Designing a helical minibinder against a grass BPM/SPOP BACK domain

A binder for this site had to cover hydrophobic side chains on neighboring helices while accommodating the lysines, glutamate and arginine among them. Burying nonpolar surface is generally favorable, but stripping water from an unpaired charge is costly. The target was a BPM/SPOP BACK domain-containing protein from Poaceae, possibly just one domain of it.

Target sequence: MYTDALPEGDALGDSPTETFQDLLAVADRYALDRLKLICTSKLWGNMSVDTFASTLSCAETYNCPELKKKCVAFFAEEKNFKKIVLTGGYIQLMQKFPSILAELREKVGA

The starting minibinder had 64 residues: QIEEEIAEAKAAIKIHENLIKKLEKNPEYYDAYTRELISFFRFLIRIFRRMLKKAEKKLKKASQ

This is the structural model for those sequences.
């Protein structure tokens, strides 16, 4: 199995978001810049209320500033943050990554 | 739709009020970051109260 092709969701489970988060970790560890860009593009394409906290956590952990900016913008939309704050992942995110608090505050209500 | 907006806003307010209450009860963990977090939660509560008031106004008009 010597292919650069990304596995389908069936091969790694039912969650494409978790698949690309796992691949993003590999891409960052091995400095695979093209794979990193593919993963961040796919993670943004699958952004939702339920995937927000884990995706932003990945963006912080693996130094993906463009994905982080997009996550912050997604949160700043009223239709999104009113639902995101009801998720368990949101509370854990706020306690773990103080660096995002200022950015989220700046964009909400601006 | 309107009723859902009201329920979500009320839940968001209650969740953040409870989180603030827990943080304020434990002074051993109260530091600069904890104050910033409480301040952010209070900021969000103000926004959710505005959203709740707006949604309740819409419901009143829809019932006329």
């Amino acid at each position: 199995m010597y292919t650069d092709a990304l596995p389908e969701g069936d091969a790694l489970g039912d969650s494409p978001t978790e698949t690309f988060q796992d691949l993003l970790a590999v891409a960052d560890r091995y400095a695979l810049d093209r794979l990193k860009l593919i993963c961040t593009s796919k993670l943004w394409g699958n952004m939702s209320v339920d995937t927000f906290a884990s995706t932003l956590s990945c963006a912080e952990t693996y130094n993906c500033p463009e994905l982080k900016k997009k996550c912050v913008a997604f949160f700043a939309e009223e239709k999104n943050f009113k639902k995101i704050v009801l998720t368990g992942g949101y509370i854990q995110l706020m306690q773990k990554f103080p660096s995002i608090l200022a950015e989220l505050r700046e964009k909400v209500g601006a | 739709q309107i009723e859902e907006e009201i329920a979500e806003a009320k839940a968001a307010i209650k969740i953040h009020e409870n989180l603030i209450k827990k943080l304020e009860k434990n002074p051993e963990y109260y530091d600069a970051y904890t104050r910033e977090l409480i301040s952010f939660f209070r900021f969000l509560i103000r926004i959710f109260r505005r959203m709740l008031k707006k949604a309740e106004k819409k419901l009143k008009k829809a019932s006329q």

All structures and outcomes described here are computed predictions that have not been verified by experiment. Each design was made from the current lead, the best design up to that point.

The first design introduced Leu44Lys in the binder's second helix. Carrying it, the binder was predicted to be far weaker than the starting design. Leu44 had only grazed target Val85, Tyr90 and Val108, but with lysine there the binder could not be placed reliably. A charge in such nonpolar surroundings probably lost water without finding a partner.

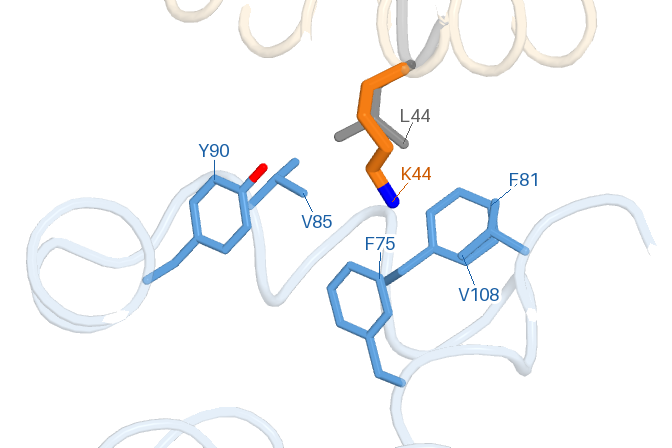
Leu44Lys laid onto the starting pose, with the old side chain in gray, the new one in orange, and target Phe75, Phe81, Val85, Tyr90 and Val108 in blue. The close-ups each come from a single predicted structure, whose polar contacts are dashed; some don't hold up in repeat predictions, and the text doesn't count them.

For predicted binding, Phe41Ile in the same helix was beneficial. The phenylalanine had brushed target Tyr90, whereas the isoleucine rested against Ile91. Binder Leu37 also gained contact with target Met94 and Gln95, and binder Tyr33 with Leu101, although binder Phe48 left Lys82. The smaller side chain may have let this end of the helix settle closer. This design became the current lead.

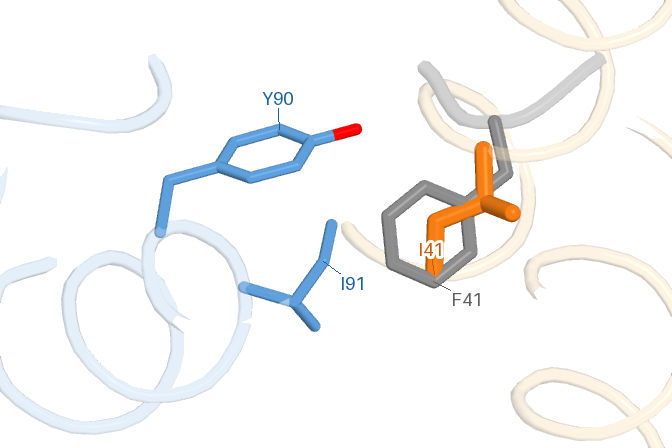
Phe41Ile beside target Tyr90 and Ile91.

For the Glu36Met variant, modelled affinity fell steeply. Glu36, early in the second helix, had lain against target Leu101 and made a backbone hydrogen bond with Arg105. The variant gave no dependable complex. The contacts did not explain this, since methionine could in principle make both interactions.

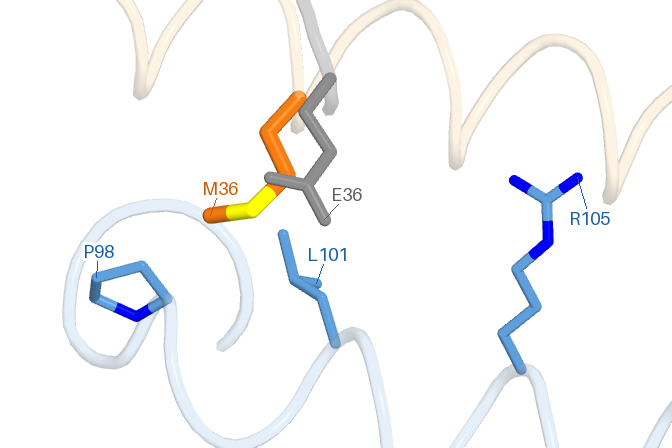
Glu36Met with target Pro98, Leu101 and Arg105.

Lys21Arg and Leu44Met together greatly strengthened predicted binding. Position 21, in the binder's first helix, had no persistent target contact before or after. Leu44 had been touching target Phe81 and Tyr90, and the methionine kept Phe81 while exchanging Tyr90 for Phe75. Binder His16, Phe43 and Ile47 gained contacts, while Glu8 and Tyr33 lost some. A flexible thioether fitting against aromatic rings was the likelier cause, though neither mutation was tested alone. Both were carried forward.

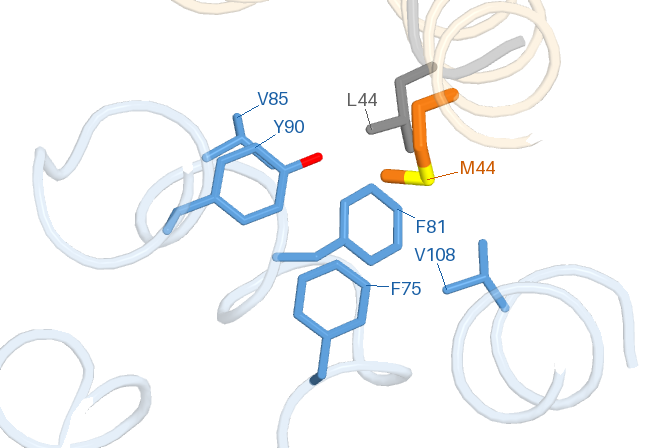
Leu44Met among target Phe75, Phe81, Val85, Tyr90 and Val108.

The binder bearing Lys22Ser, Glu36Ala and Met51Val was expected to hold the target about as well as the current lead, which stayed in place. Position 22 remained out of contact, and Ala36 skimmed target Leu101 much as the glutamate did in this lead. Val51 kept target Glu78 and Lys82 but lost Phe81, as did binder Met44, while binder Lys54 gained a salt bridge to Glu78. The tolerance of alanine, albeit in a different background, suggested that the earlier trouble at position 36 came from adding methionine rather than removing the acid.

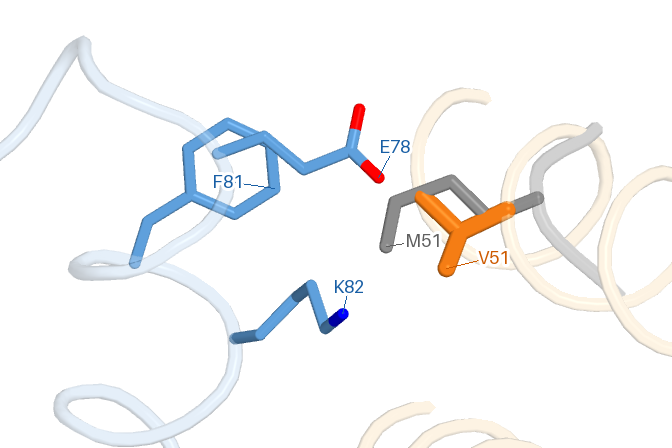
Met51Val with target Glu78, Phe81 and Lys82.

Carrying Glu8Ala and Leu37Glu, the binder was predicted to be much weaker, and its position on the target became uncertain. Glu8 in the first helix had formed a salt bridge with target Lys83, and Leu37 in the second had covered Met94 and Leu101. Removing the ion pair, putting a carboxylate against that greasy patch, or both could have been responsible.

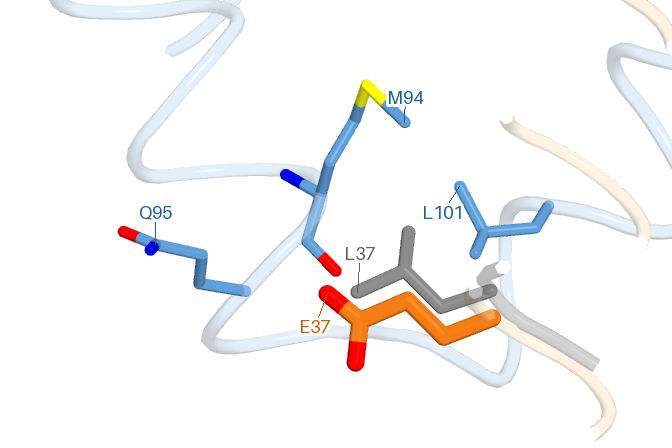
Leu37Glu near target Met94, Gln95 and Leu101.

On its own, Met51Val was essentially inconsequential for computed binding and was not kept. The shorter side chain, late in the second helix, again gave up target Phe81 while retaining Glu78 and Lys82. Binder Lys54 paired with target Glu78, binder Glu8 met Leu86 and binder Tyr33 met Gln95, which may have offset the loss.

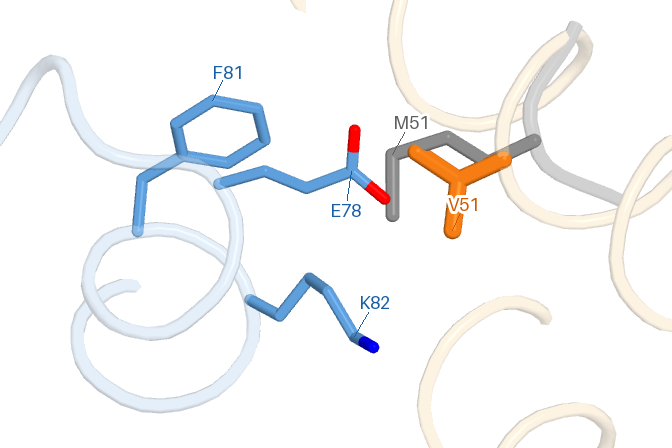
Met51Val beside target Glu78, Phe81 and Lys82.

For the design combining Ala12Val and Phe43Ala, predicted affinity dropped sharply, and no convincing complex emerged. Ala12 in the first helix had lightly touched target Val85 and Leu86, while Phe43 in the second had lain across Arg105 and Val108. Removing the ring probably uncovered that surface, and the branched valine may have crowded the first helix, but the two effects could not be separated.

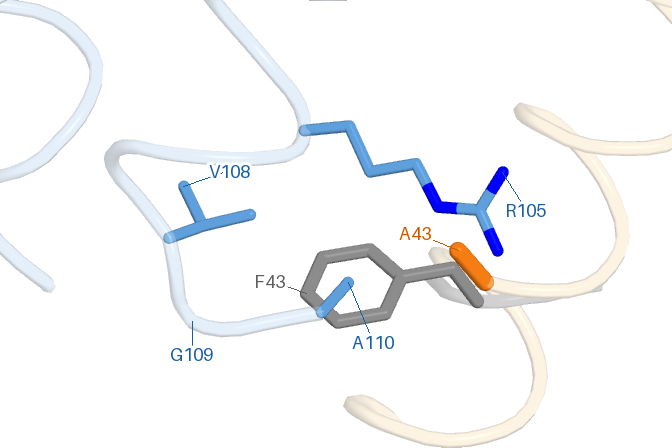
Phe43Ala with target Arg105, Val108, Gly109 and Ala110.

Ile41Tyr, Met51Val and Lys57Arg together strengthened modelled binding. Ile41 had no lasting contact in the current lead, whereas the tyrosine reached target Met94. Val51 touched only target Glu78, and position 57 stayed off the interface. Binder Tyr33 recovered its hydrogen bond to the Met94 backbone and binder Lys54 bridged to Glu78, although Met44 lost target Phe81. Since Met51Val alone had been neutral, the tyrosine was a plausible contributor, but its effect was not isolated. All three mutations entered the current lead.

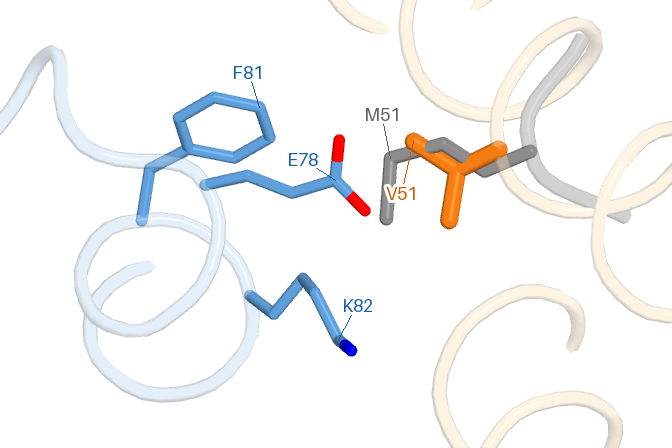
Met51Val alongside target Glu78, Phe81 and Lys82.

The binder bearing Ala12Phe and His16Val, both in the first helix, was predicted to stick far less well than the current lead. His16 had rested on target Val85 and Tyr90 and hydrogen-bonded to the latter, a bond that a valine side chain cannot make. Phenylalanine meanwhile added considerable bulk where Ala12 had just reached target Val85 and Leu86. Either change might explain why the binder no longer found a well-defined position.

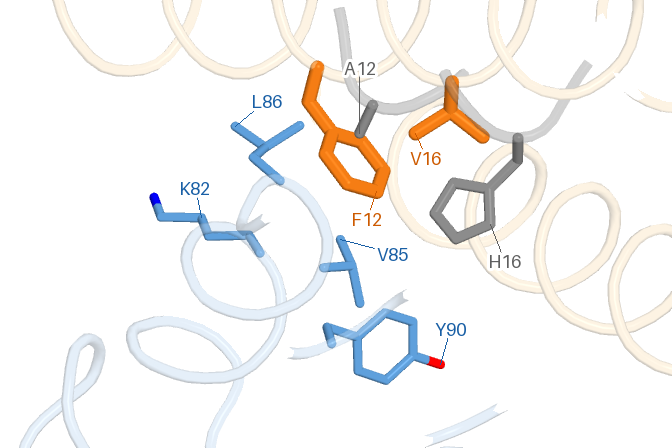
Ala12Phe and His16Val with target Lys82, Val85, Leu86 and Tyr90.

Carrying Ile47Val, the binder was computed to be about as strong as the current lead, which was retained. Both side chains reached from the second helix to target Phe81 and Val108. The extra carbon of isoleucine apparently mattered little while a branched nonpolar residue still spanned that pair.

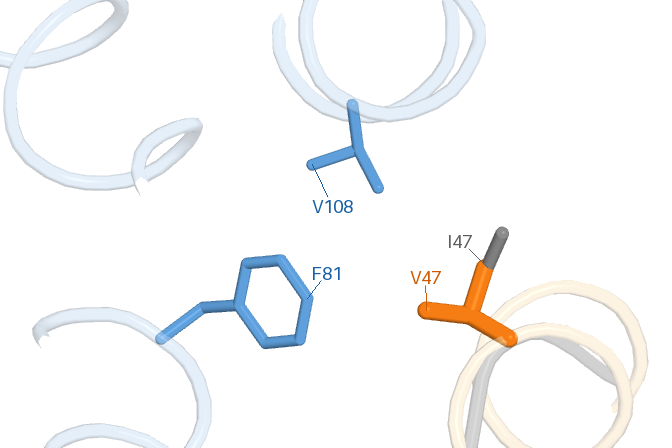
Ile47Val with target Phe81 and Val108.

For predicted binding, Lys54Arg made no appreciable difference and was not adopted. Arginine formed a salt bridge from the far end of the second helix to target Glu78, just as lysine had. The positive charge seemed to be enough for this pairing, whichever group carried it.

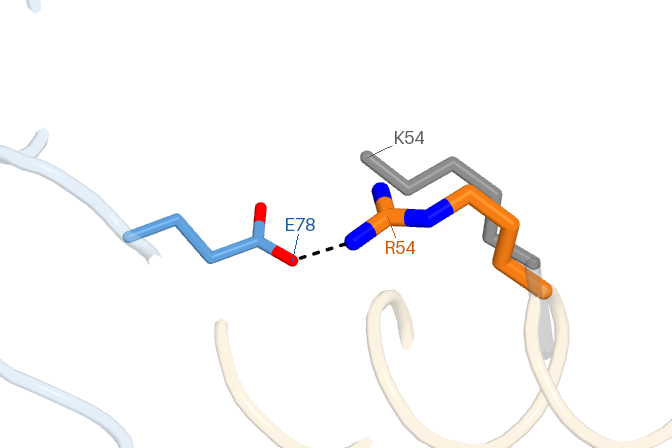
Lys54Arg beside target Glu78.

For the variant with Phe40Thr and Lys54Asn, modelled affinity fell a long way. Phe40, in the second helix, had covered target Met94, Leu101, Leu104 and Arg105. Threonine kept Leu101 and Arg105 and hydrogen-bonded to the arginine, but no longer reached the other two. Asn54 lost the salt bridge to target Glu78, and several contacts shifted elsewhere. The new hydrogen bond was probably poor compensation for the buried surface and the ion pair, though the share of each loss was unknown.

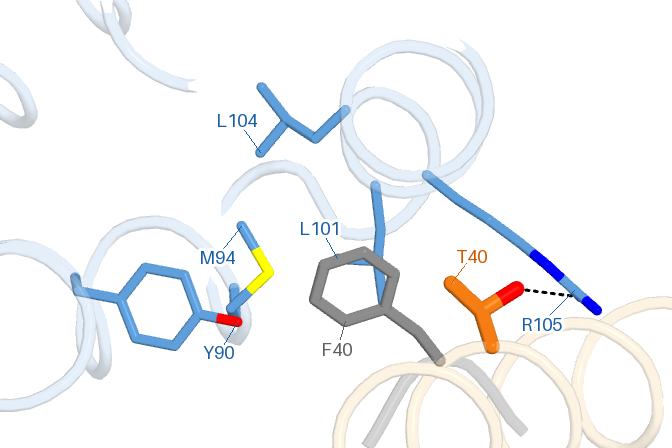
Phe40Thr among target Tyr90, Met94, Leu101, Leu104 and Arg105.

Glu5Asp and Ile47Pro together weakened predicted binding. In the first helix, Asp5 turned a glancing contact with target Lys82 into a salt bridge. Pro47 kept target Phe81 but lost Val108, and farther along, binder Val51 and Lys54 both let go of target Glu78. Proline lacks the amide hydrogen that a helix needs, so it may have distorted this end enough to outweigh the new ion pair.

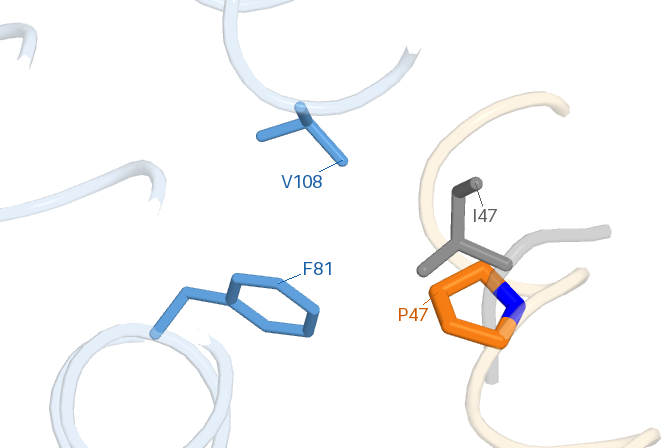
Ile47Pro beside target Phe81 and Val108.

The binder bearing Phe40Tyr and Tyr41His was expected to hold the target less well than the current lead. Tyr40 kept the phenylalanine's partners and added a hydrogen bond to target Tyr90, while His41 still touched Met94, so the local contacts did not explain the decline. Elsewhere, binder Leu19 left target Ile91 and binder Tyr33 lost its bond to the Met94 backbone. Burying more polar rings, or a small shift of the binder, may have been the cost.

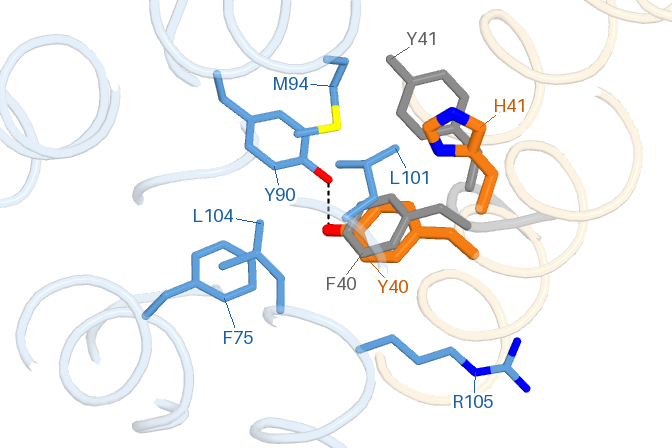
Phe40Tyr and Tyr41His with target Phe75, Tyr90, Met94, Leu101, Leu104 and Arg105.

Carrying Ala12Ile and Phe43Met, the binder was modelled as far weaker. Ile12 pressed against target Lys82, Val85 and Leu86, where alanine had made only slight contact. Met43 retained target Arg105 and Val108 but lost Gly109. Binder Met44 also came off target Phe75, and binder Ile47 off Phe81 and Val108. Bulk at position 12 may have propped the binder away from that hydrophobic surface, although the missing ring at 43 could also have been responsible.

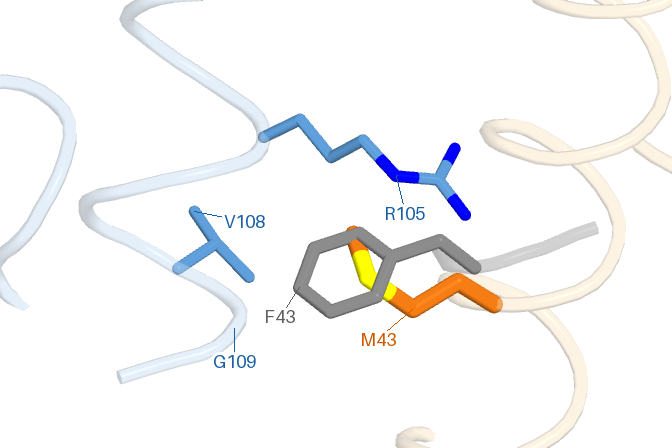
Phe43Met with target Arg105, Val108 and Gly109.

For computed binding, Lys25Asn with Lys54Arg was of little consequence, and the current lead was unchanged. Position 25 in the first helix made no sustained contact as either residue, and Arg54 again preserved the salt bridge to target Glu78.

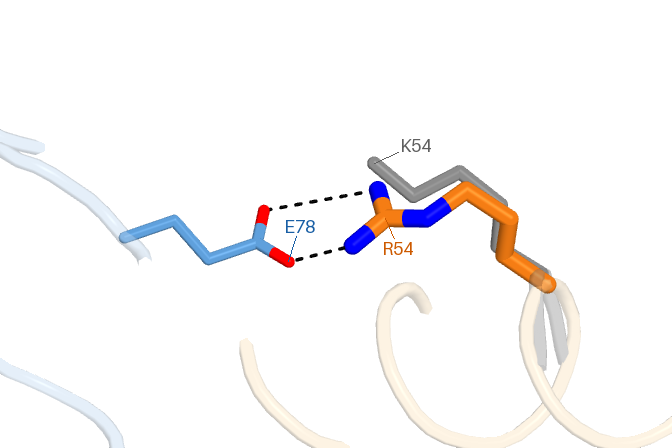
Lys54Arg with target Glu78.

For the Phe40Arg variant, predicted affinity fell drastically, and no reliable binding arrangement remained. A charged side chain had replaced the ring that covered target Met94, Leu101, Leu104 and Arg105. It probably suited neither the nonpolar floor of that patch nor the positive charge of Arg105.

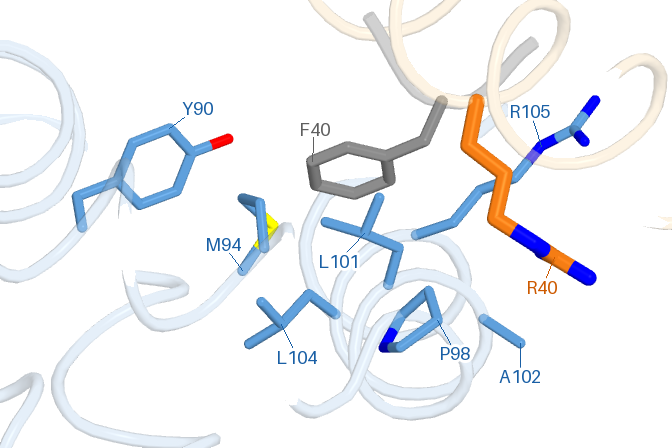
Phe40Arg near target Tyr90, Met94, Pro98, Leu101, Ala102, Leu104 and Arg105.

The best design overall differed from the start by Lys21Arg, Phe41Tyr, Leu44Met, Met51Val and Lys57Arg. It was predicted to bind far better than the starting design, with a confidently modelled interface.

Final sequence: QIEEEIAEAKAAIKIHENLIRKLEKNPEYYDAYTRELISFYRFMIRIFRRVLKKAERKLKKASQ

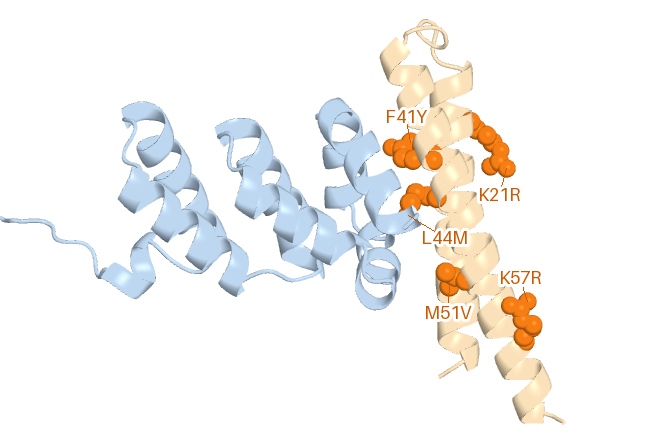
The whole final complex, with the target in pale blue, the binder in pale orange, and the side chains that differ from the start as orange spheres.

The predictions favored a binder whose second helix laid a continuous nonpolar face on the target. Binder Leu37 and Phe40 covered target Met94 and Leu101, with Phe40 extending to Leu104 and Arg105. Binder Phe43 lay over target Arg105, Val108 and Gly109, isoleucine or valine at 47 spanned Phe81 and Val108, and binder Phe48 met Phe81, Lys82 and Val85. Methionine at 44, against target Phe75, and tyrosine at 41, against Met94, each belonged to an improved design, though neither was tested alone. The first helix added Ile15 against target Leu86 and Leu19 against target Ile91.

Around that face, the favored design kept hydrogen bonds from binder His16, Tyr33 and Ser39 to target Tyr90, the Met94 backbone and Arg105, respectively. Binder Val51 touched target Glu78, and either lysine or arginine at 54 could pair with that acid. The predictions argued most directly against positive charge at binder positions 40 and 44 and against methionine at 36. From combined mutations only, they also discouraged enlarging Ala12, replacing His16 or the phenylalanines at 40 and 43, putting an acid at 37 while removing the one at 8, and placing proline at 47. Added polar contacts did not rescue predicted binding in designs that gave up hydrophobic coverage at the center of the site.